Scientist: The target is the bacterial endoribonuclease YbeY.

Target sequence: MSDNTFSLSSTIAHYPTFPYREMKDAILGKKYELSVAFVGTARAQKLNVAYRQKTYVPNVLSFPLDDAHGEIYLCPEIAYPEAKDFNLTKDGYIAFLFIHGLLHLKGHDHGATMEALEQRYMKRFNIA

Starting minibinder: QKALTKMTAYFGDGIRFELRDAVLTIEAESPYGSTLYVEARVDLRTGEILEVLRVERRRERIDIAYVFRLFRRMYRGRLRRLR

Predicted starting complex, target first:
Amino acid sequence: MSDNTFSLSSTIAHYPTFPYREMKDAILGKKYELSVAFVGTARAQKLNVAYRQKTYVPNVLSFPLDDAHGEIYLCPEIAYPEAKDFNLTKDGYIAFLFIHGLLHLKGHDHGATMEALEQRYMKRFNIA
Amino acid sequence: QKALTKMTAYFGDGIRFELRDAVLTIEAESPYGSTLYVEARVDLRTGEILEVLRVERRRERIDIAYVFRLFRRMYRGRLRRLR
Repeated sequence: MSDNTFSLSSTIAHYPTFPYREMKDAILGKKYELSVAFVGTARAQKLNVAYRQKTYVPNVLSFPLDDAHGEIYLCPEIAYPEAKDFNLTKDGYIAFLFIHGLLHLKGHDHGATMEALEQRYMKRFNIA
Repeated sequence: QKALTKMTAYFGDGIRFELRDAVLTIEAESPYGSTLYVEARVDLRTGEILEVLRVERRRERIDIAYVFRLFRRMYRGRLRRLR
């Protein structure tokens, strides 16, 4: 059961190394079933068109499929140029977006509580 | 001069910023079906919101103050990178 609650796949050659399973377990719990995929710009855009009817290339997408199952898609290529806007390293910004997506799946939306939790988990996992 | 008169930016899953000639447009969506549309006048030197011109929203889950803080953070970051 818990051993099959996290999967990570990638259609791109390189993505940052972080303890993604530990981060997911800390925020969503071990029993939550999460699939994470790192994708290129074409795949990310296609998902955004199909599910949100938007044509821009997204840096992260979060899909709460049900209360114990969700998906996160990350696109480092479009995200990396924005990292300095947040005073983060390129890899740190990817981890920040992942935490953001996890908090959405936990049921948080854009607000002060989400913002506070993002900073707390960034500190816990030493993300810069 | 240290001002941006034009900026497009995206954040996370569903927030889009468009700045043109000191007018900021924000479009935000959540995975839970909430939407927010805001037009605001911005102080181009600081990224502060001077005046909210228009707000349209569904389901009230998206905090306007949050999206303004996010914009200011990104805007000020981009200003720093111009020099």

All structures and effects on binding here come from computation, and none has been tested experimentally.

The first round makes E27Q, S30N, I62L and R80V in the binder. S30 hydrogen-bonds to target D109, I62 and R80 only graze the target, and E27 has no lasting contact. Does this weaken or strengthen predicted binding?

Colleague: It weakens it. No reliable pose emerges, so the contacts can't identify the cause.

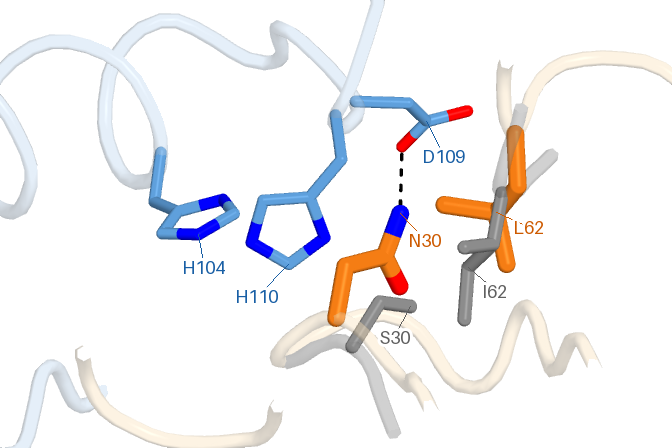
S30N and I62L near target H104, D109 and H110, with old side chains gray, new ones orange and target residues blue. Throughout, dashed lines are the polar contacts of just the one model drawn; the description keeps to bonds found in a majority of the models.

Scientist: Back on the starting design, take F11W and G14L. F11, in the first strand, rests against target F86, F96, L97 and H100, while G14 skims target R52 and Y56. Is the modeled association less stable?

Colleague: Yes, less stable. W11 keeps those contacts and hydrogen-bonds to target Y93, while L14 still only skims the surface. Neither explains the decline.

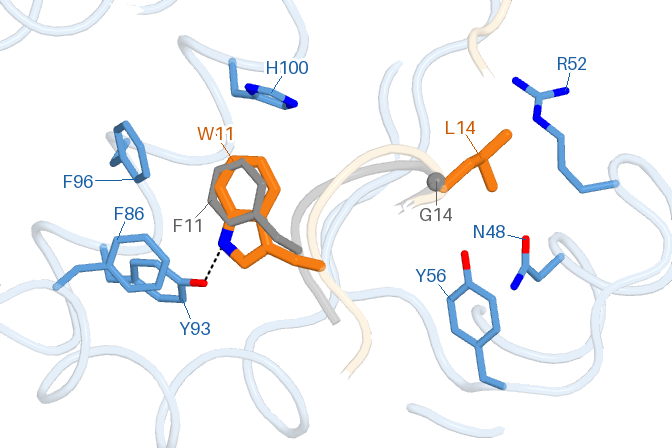
F11W and G14L with target R52, Y56, F86, Y93, F96 and H100.

Scientist: Next are G12H, P31W and R61Y, all in loops. G12's backbone bonds to target N59, P31 lies against target P64 and H104, and R61 contacts target G107 and D109. A stronger predicted binder, or a weaker one?

Colleague: Far weaker, with no dependable pose. Three bulky rings may crowd these loops.

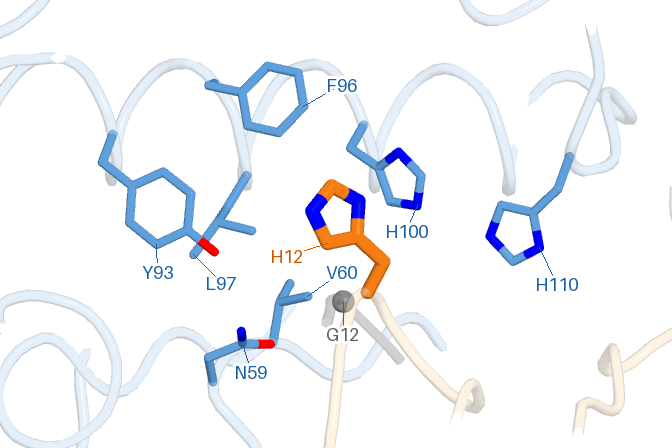
G12H near target N59, V60 and H100.

Scientist: F11W returns, with T35S and D63E. F11 occupies the patch around target F96, T35 has no regular partner, and D63 touches target G111 and pairs backbones with target H110. Does predicted binding weaken or strengthen?

Colleague: It strengthens, making this the best design so far. W11 again bonds to target Y93. E63 keeps the old contacts and adds a hydrogen bond to target A112's backbone, plausibly through its longer reach. Their shares of the gain aren't separable.

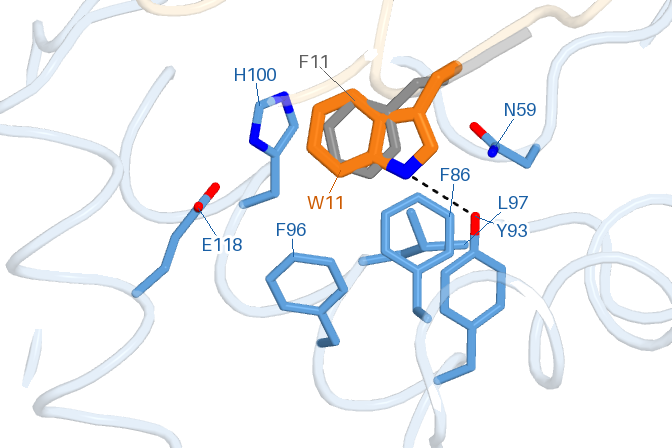
F11W among target F86, Y93, F96, L97 and H100.

Scientist: On that design, consider S34D, E63D and R78M. S34 brushes target D109, E63 bonds to target H110 and A112, and helix residue R78 forms a salt bridge with target D85. Is the computed complex less stable?

Colleague: Yes. D63 loses the A112 bond, neutral M78 cannot keep the bridge, and D34 has no steady contact. Binder R81 also leaves target K84. The lost polar interactions are likely contributors.

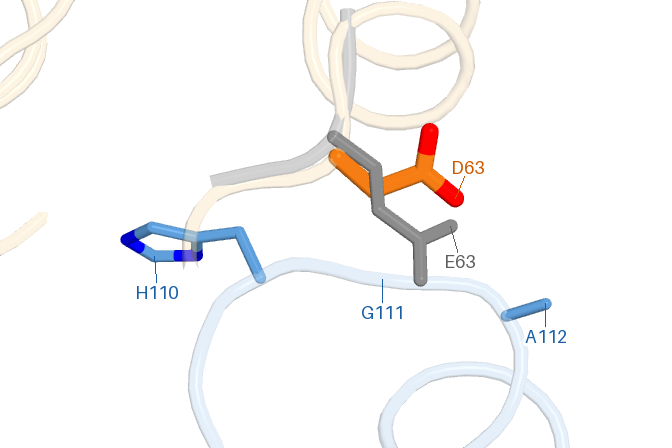
E63D beside target H110, G111 and A112.

Scientist: What about E63Y and R80Y? E63 holds target H110 through A112, and R80 grazes target K84, D85 and N87. Stronger or weaker than the best design so far?

Colleague: Much weaker in the prediction, and the pose is uncertain. Tyrosine may suit that loop less well than glutamate, though R80Y could also matter.

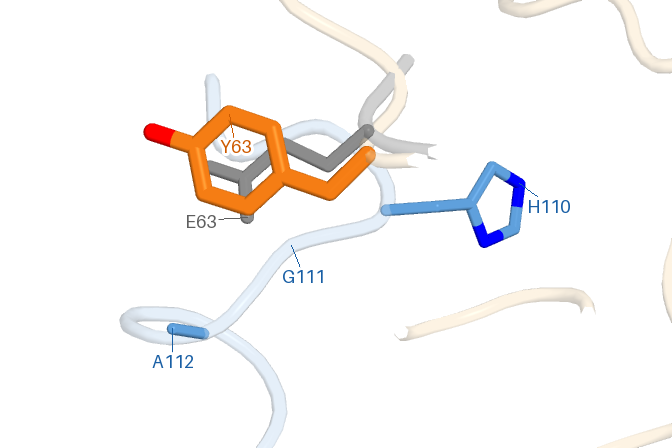
E63Y near target H110, G111 and A112.

Scientist: Now I15T, I62T and R81M. I15 leans on target H110, which I62 hardly reaches. R81 touches target K84 and bridges to target D85. Which way does predicted binding move?

Colleague: It weakens sharply. T62 settles against H110, but T15 nearly lets go and M81 has no stable contact. Binder D13 also loses a salt bridge with target R52. Losing both hydrophobic packing and charge pairing probably costs more than T62 returns.

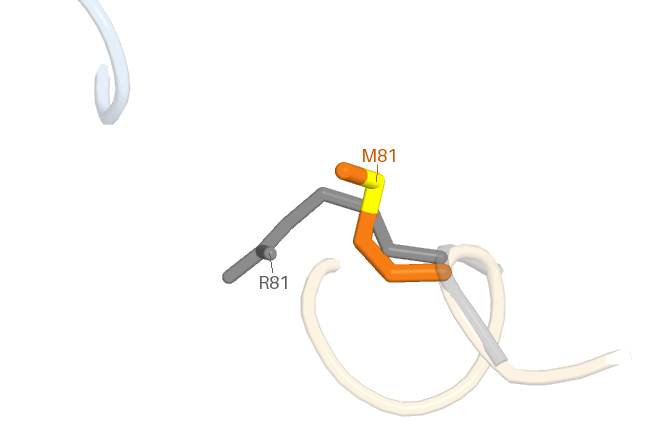
R81M, with the old binder overlaid on the new pose and no target residue close enough to draw.

Scientist: The next round pairs W11F with S34D. W11 fills the aromatic patch and bonds to target Y93, and S34 brushes target D109. Is the modeled association less stable?

Colleague: No, it's about the same, so W11 and S34 stay. F11 covers the patch, including Y93, while D34 puts a like charge near D109. Either aromatic residue seems adequate, suggesting that tryptophan's hydrogen bond is dispensable.

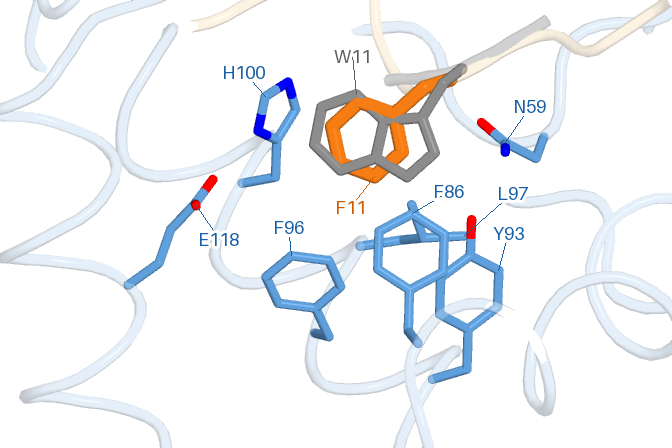
W11F among target F86, Y93, F96, L97 and H100.

Scientist: Then Y10F, D13N, Y66V and R69F. Y10 rests on target Y56, and Y66 on target H110, G111 and E115. D13 bonds to target S62 and bridges to target R52, while R69 bridges to E115. A stronger or weaker predicted binder?

Colleague: A far weaker one. F10 and V66 keep their partners, and N13 still bonds to S62. But both salt bridges vanish, as does binder R78's with target D85. That suggests neutral replacements poorly serve these charged sites.

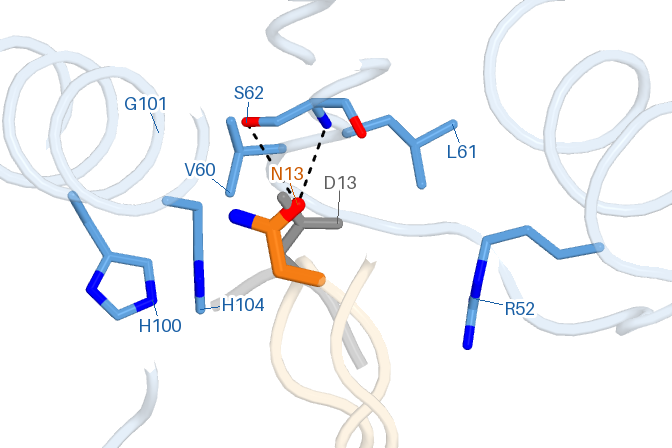
D13N near target R52, L61, S62 and H104.

Scientist: Consider T5S, G14L, P31Y and E60K. T5 and E60 lack steady contacts, G14 skims target R52 and Y56, and P31 meets target P64 and H104. Does computed binding weaken or strengthen?

Colleague: It strengthens, and all four carry forward. L14 now lies against target H104 and H110. Y31 keeps proline's partners and bonds to target S62's backbone. Binder G12 gains a backbone bond to Y56, though D13 loosens from S62 and H104. Fuller coverage of the histidines may help, but G14L also appeared in a weaker variant, so context seems to matter.

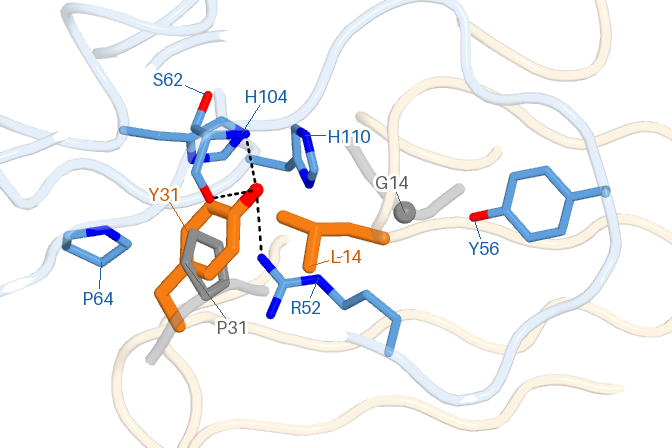
P31Y and G14L with target S62, P64, H104 and H110.

Scientist: From there, L14M, R73A and G77A. L14 covers target H104 and H110. In the helix, R73 lies on target F86 and G77 grazes target D85. Does the predicted complex lose stability?

Colleague: Yes, a great deal. M14 trades H104 for target R52, and A73 loses F86, although A77 meets D85. Binder W11 loses target L97, G12 its Y56 bond and D13 its R52 bridge. Flexible methionine and short alanine may support the interface less well.

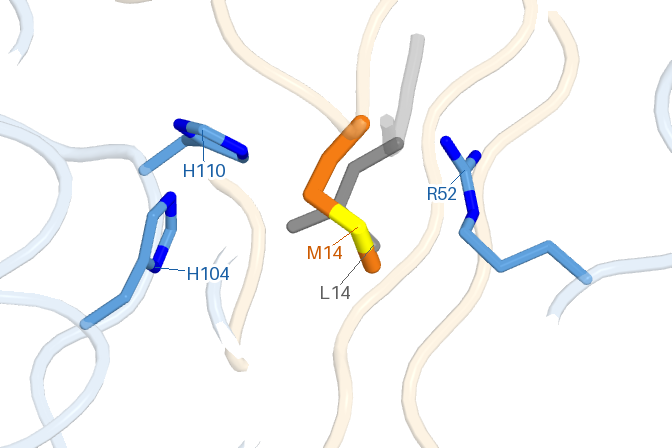
L14M beside target R52, H104 and H110.

Scientist: Next come Y32E, R61H, E63R and R81Q. Y32 and R61 bond to the backbones of target H104 and G107, respectively, and E63 to target H110 and A112. R61 and R81 bridge to target D109 and D85. Stronger or weaker?

Colleague: Far weaker by prediction, without a trustworthy pose. Removing a ring and two arginines while reversing a charge probably disrupts several anchors together.

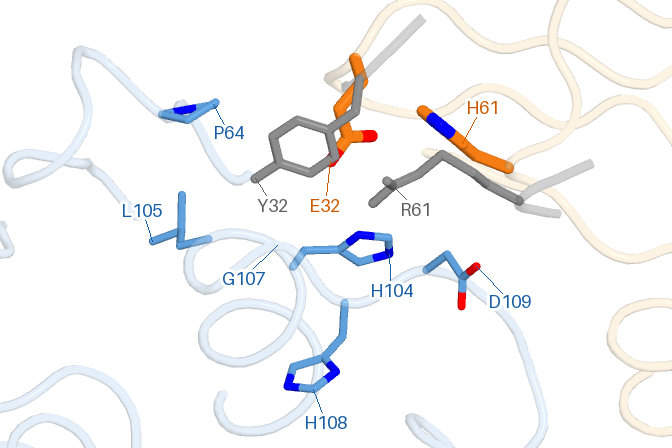
Y32E and R61H near target H104, G107 and D109.

Scientist: And Y10E, E29Q, Y31K and R80N? Y10 touches target Y56, E29 bridges to target K54, Y31 spans target S62, P64 and H104, and R80 skims target K84 and D85. Does expected binding weaken or strengthen?

Colleague: It weakens. E10 retains Y56, but Q29 loses the bridge and N80 has no lasting contact. K31 bonds to S62 yet leaves H104 and brings positive charge near target R52. Poorer charge matching is a plausible cause.

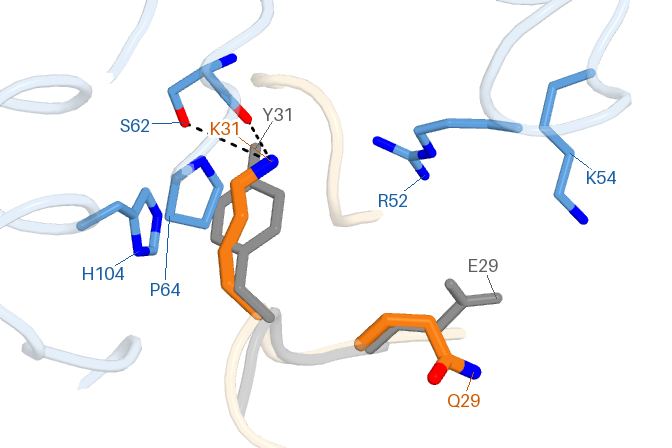
Y31K and E29Q with target R52, K54, S62, P64 and H104.

Scientist: Take E63F, R69W, R73M and R80S. E63 holds the target's H110 loop, R69 bridges to target E115, R73 rests on target F86, and R80 grazes target D85. Is the modeled association less stable?

Colleague: Yes, far less, and no pose is convincing. Both aromatic replacements at binder position 63 accompany large declines, though neither comes alone.

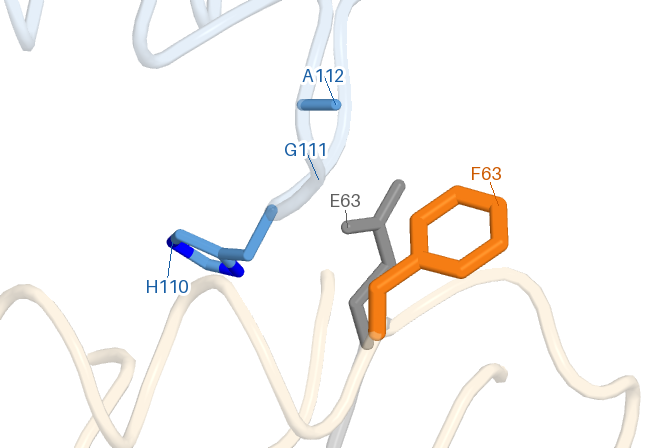
E63F near target H110, G111 and A112.

Scientist: Now Y10R, W11H and L14Q. Y10 meets target Y56, W11 target F86, F96, L97 and H100, and L14 target H104 and H110. A stronger predicted binder, or a weaker one?

Colleague: Much weaker. R10 keeps Y56 and Q14 even adds a bond to H104, but H11 loses L97 and binder G12 loses its Y56 bond. Polar side chains probably cover these largely hydrophobic and aromatic surfaces less favorably.

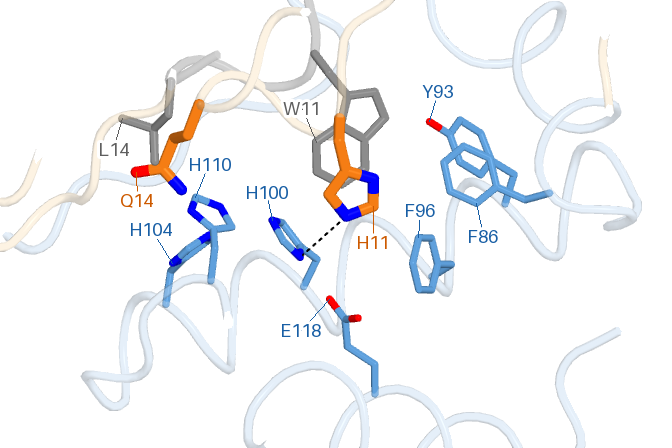
W11H and L14Q with target F86, F96, H100, H104 and H110.

Scientist: What about V23R and M74I? V23, in a strand, has no regular target contact, and helix residue M74 just brushes target D85. Does predicted binding weaken or strengthen?

Colleague: It strengthens, and both are kept. R23 has no steady contact and I74 still only brushes D85, so the interface doesn't explain the gain.

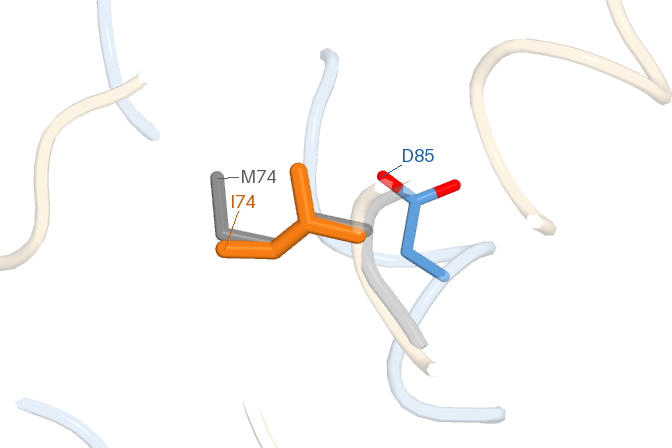
M74I near target D85.

Scientist: Which design is best overall?

Colleague: That last one, predicted to bind far better than the start, with a confidently modeled interface. It carries T5S, F11W, G14L, V23R, P31Y, T35S, E60K, D63E and M74I.

Final sequence: QKALSKMTAYWGDLIRFELRDARLTIEAESYYGSSLYVEARVDLRTGEILEVLRVERRRKRIEIAYVFRLFRRIYRGRLRRLR

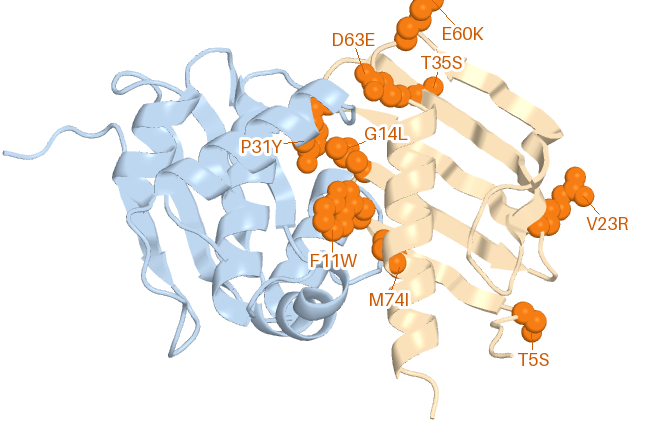
The final complex, with the target pale blue, the binder pale orange and side chains differing from the start as orange spheres.

Scientist: So what does this target want from a binder?

Colleague: The predictions favor tryptophan or phenylalanine at binder position 11, against target F86, F96, L97 and H100. They favor hydrophobic L14 and I15 and aromatic Y31 and Y32 around target H104 and H110. Binder G12 and E63 hydrogen-bond to target loops, with glutamate reaching a backbone that aspartate misses.

Charges should be complementary: binder D13 and E29 face target R52 and K54, binder R61 faces target D109, binder R69 faces target E115, and binder R80 and R81 face target D85.

The predictions discourage neutralizing those pairs, placing aromatics at binder position 63, or putting polar side chains at 11 and 14. Since the substitutions all come in groups, these preferences remain inferences.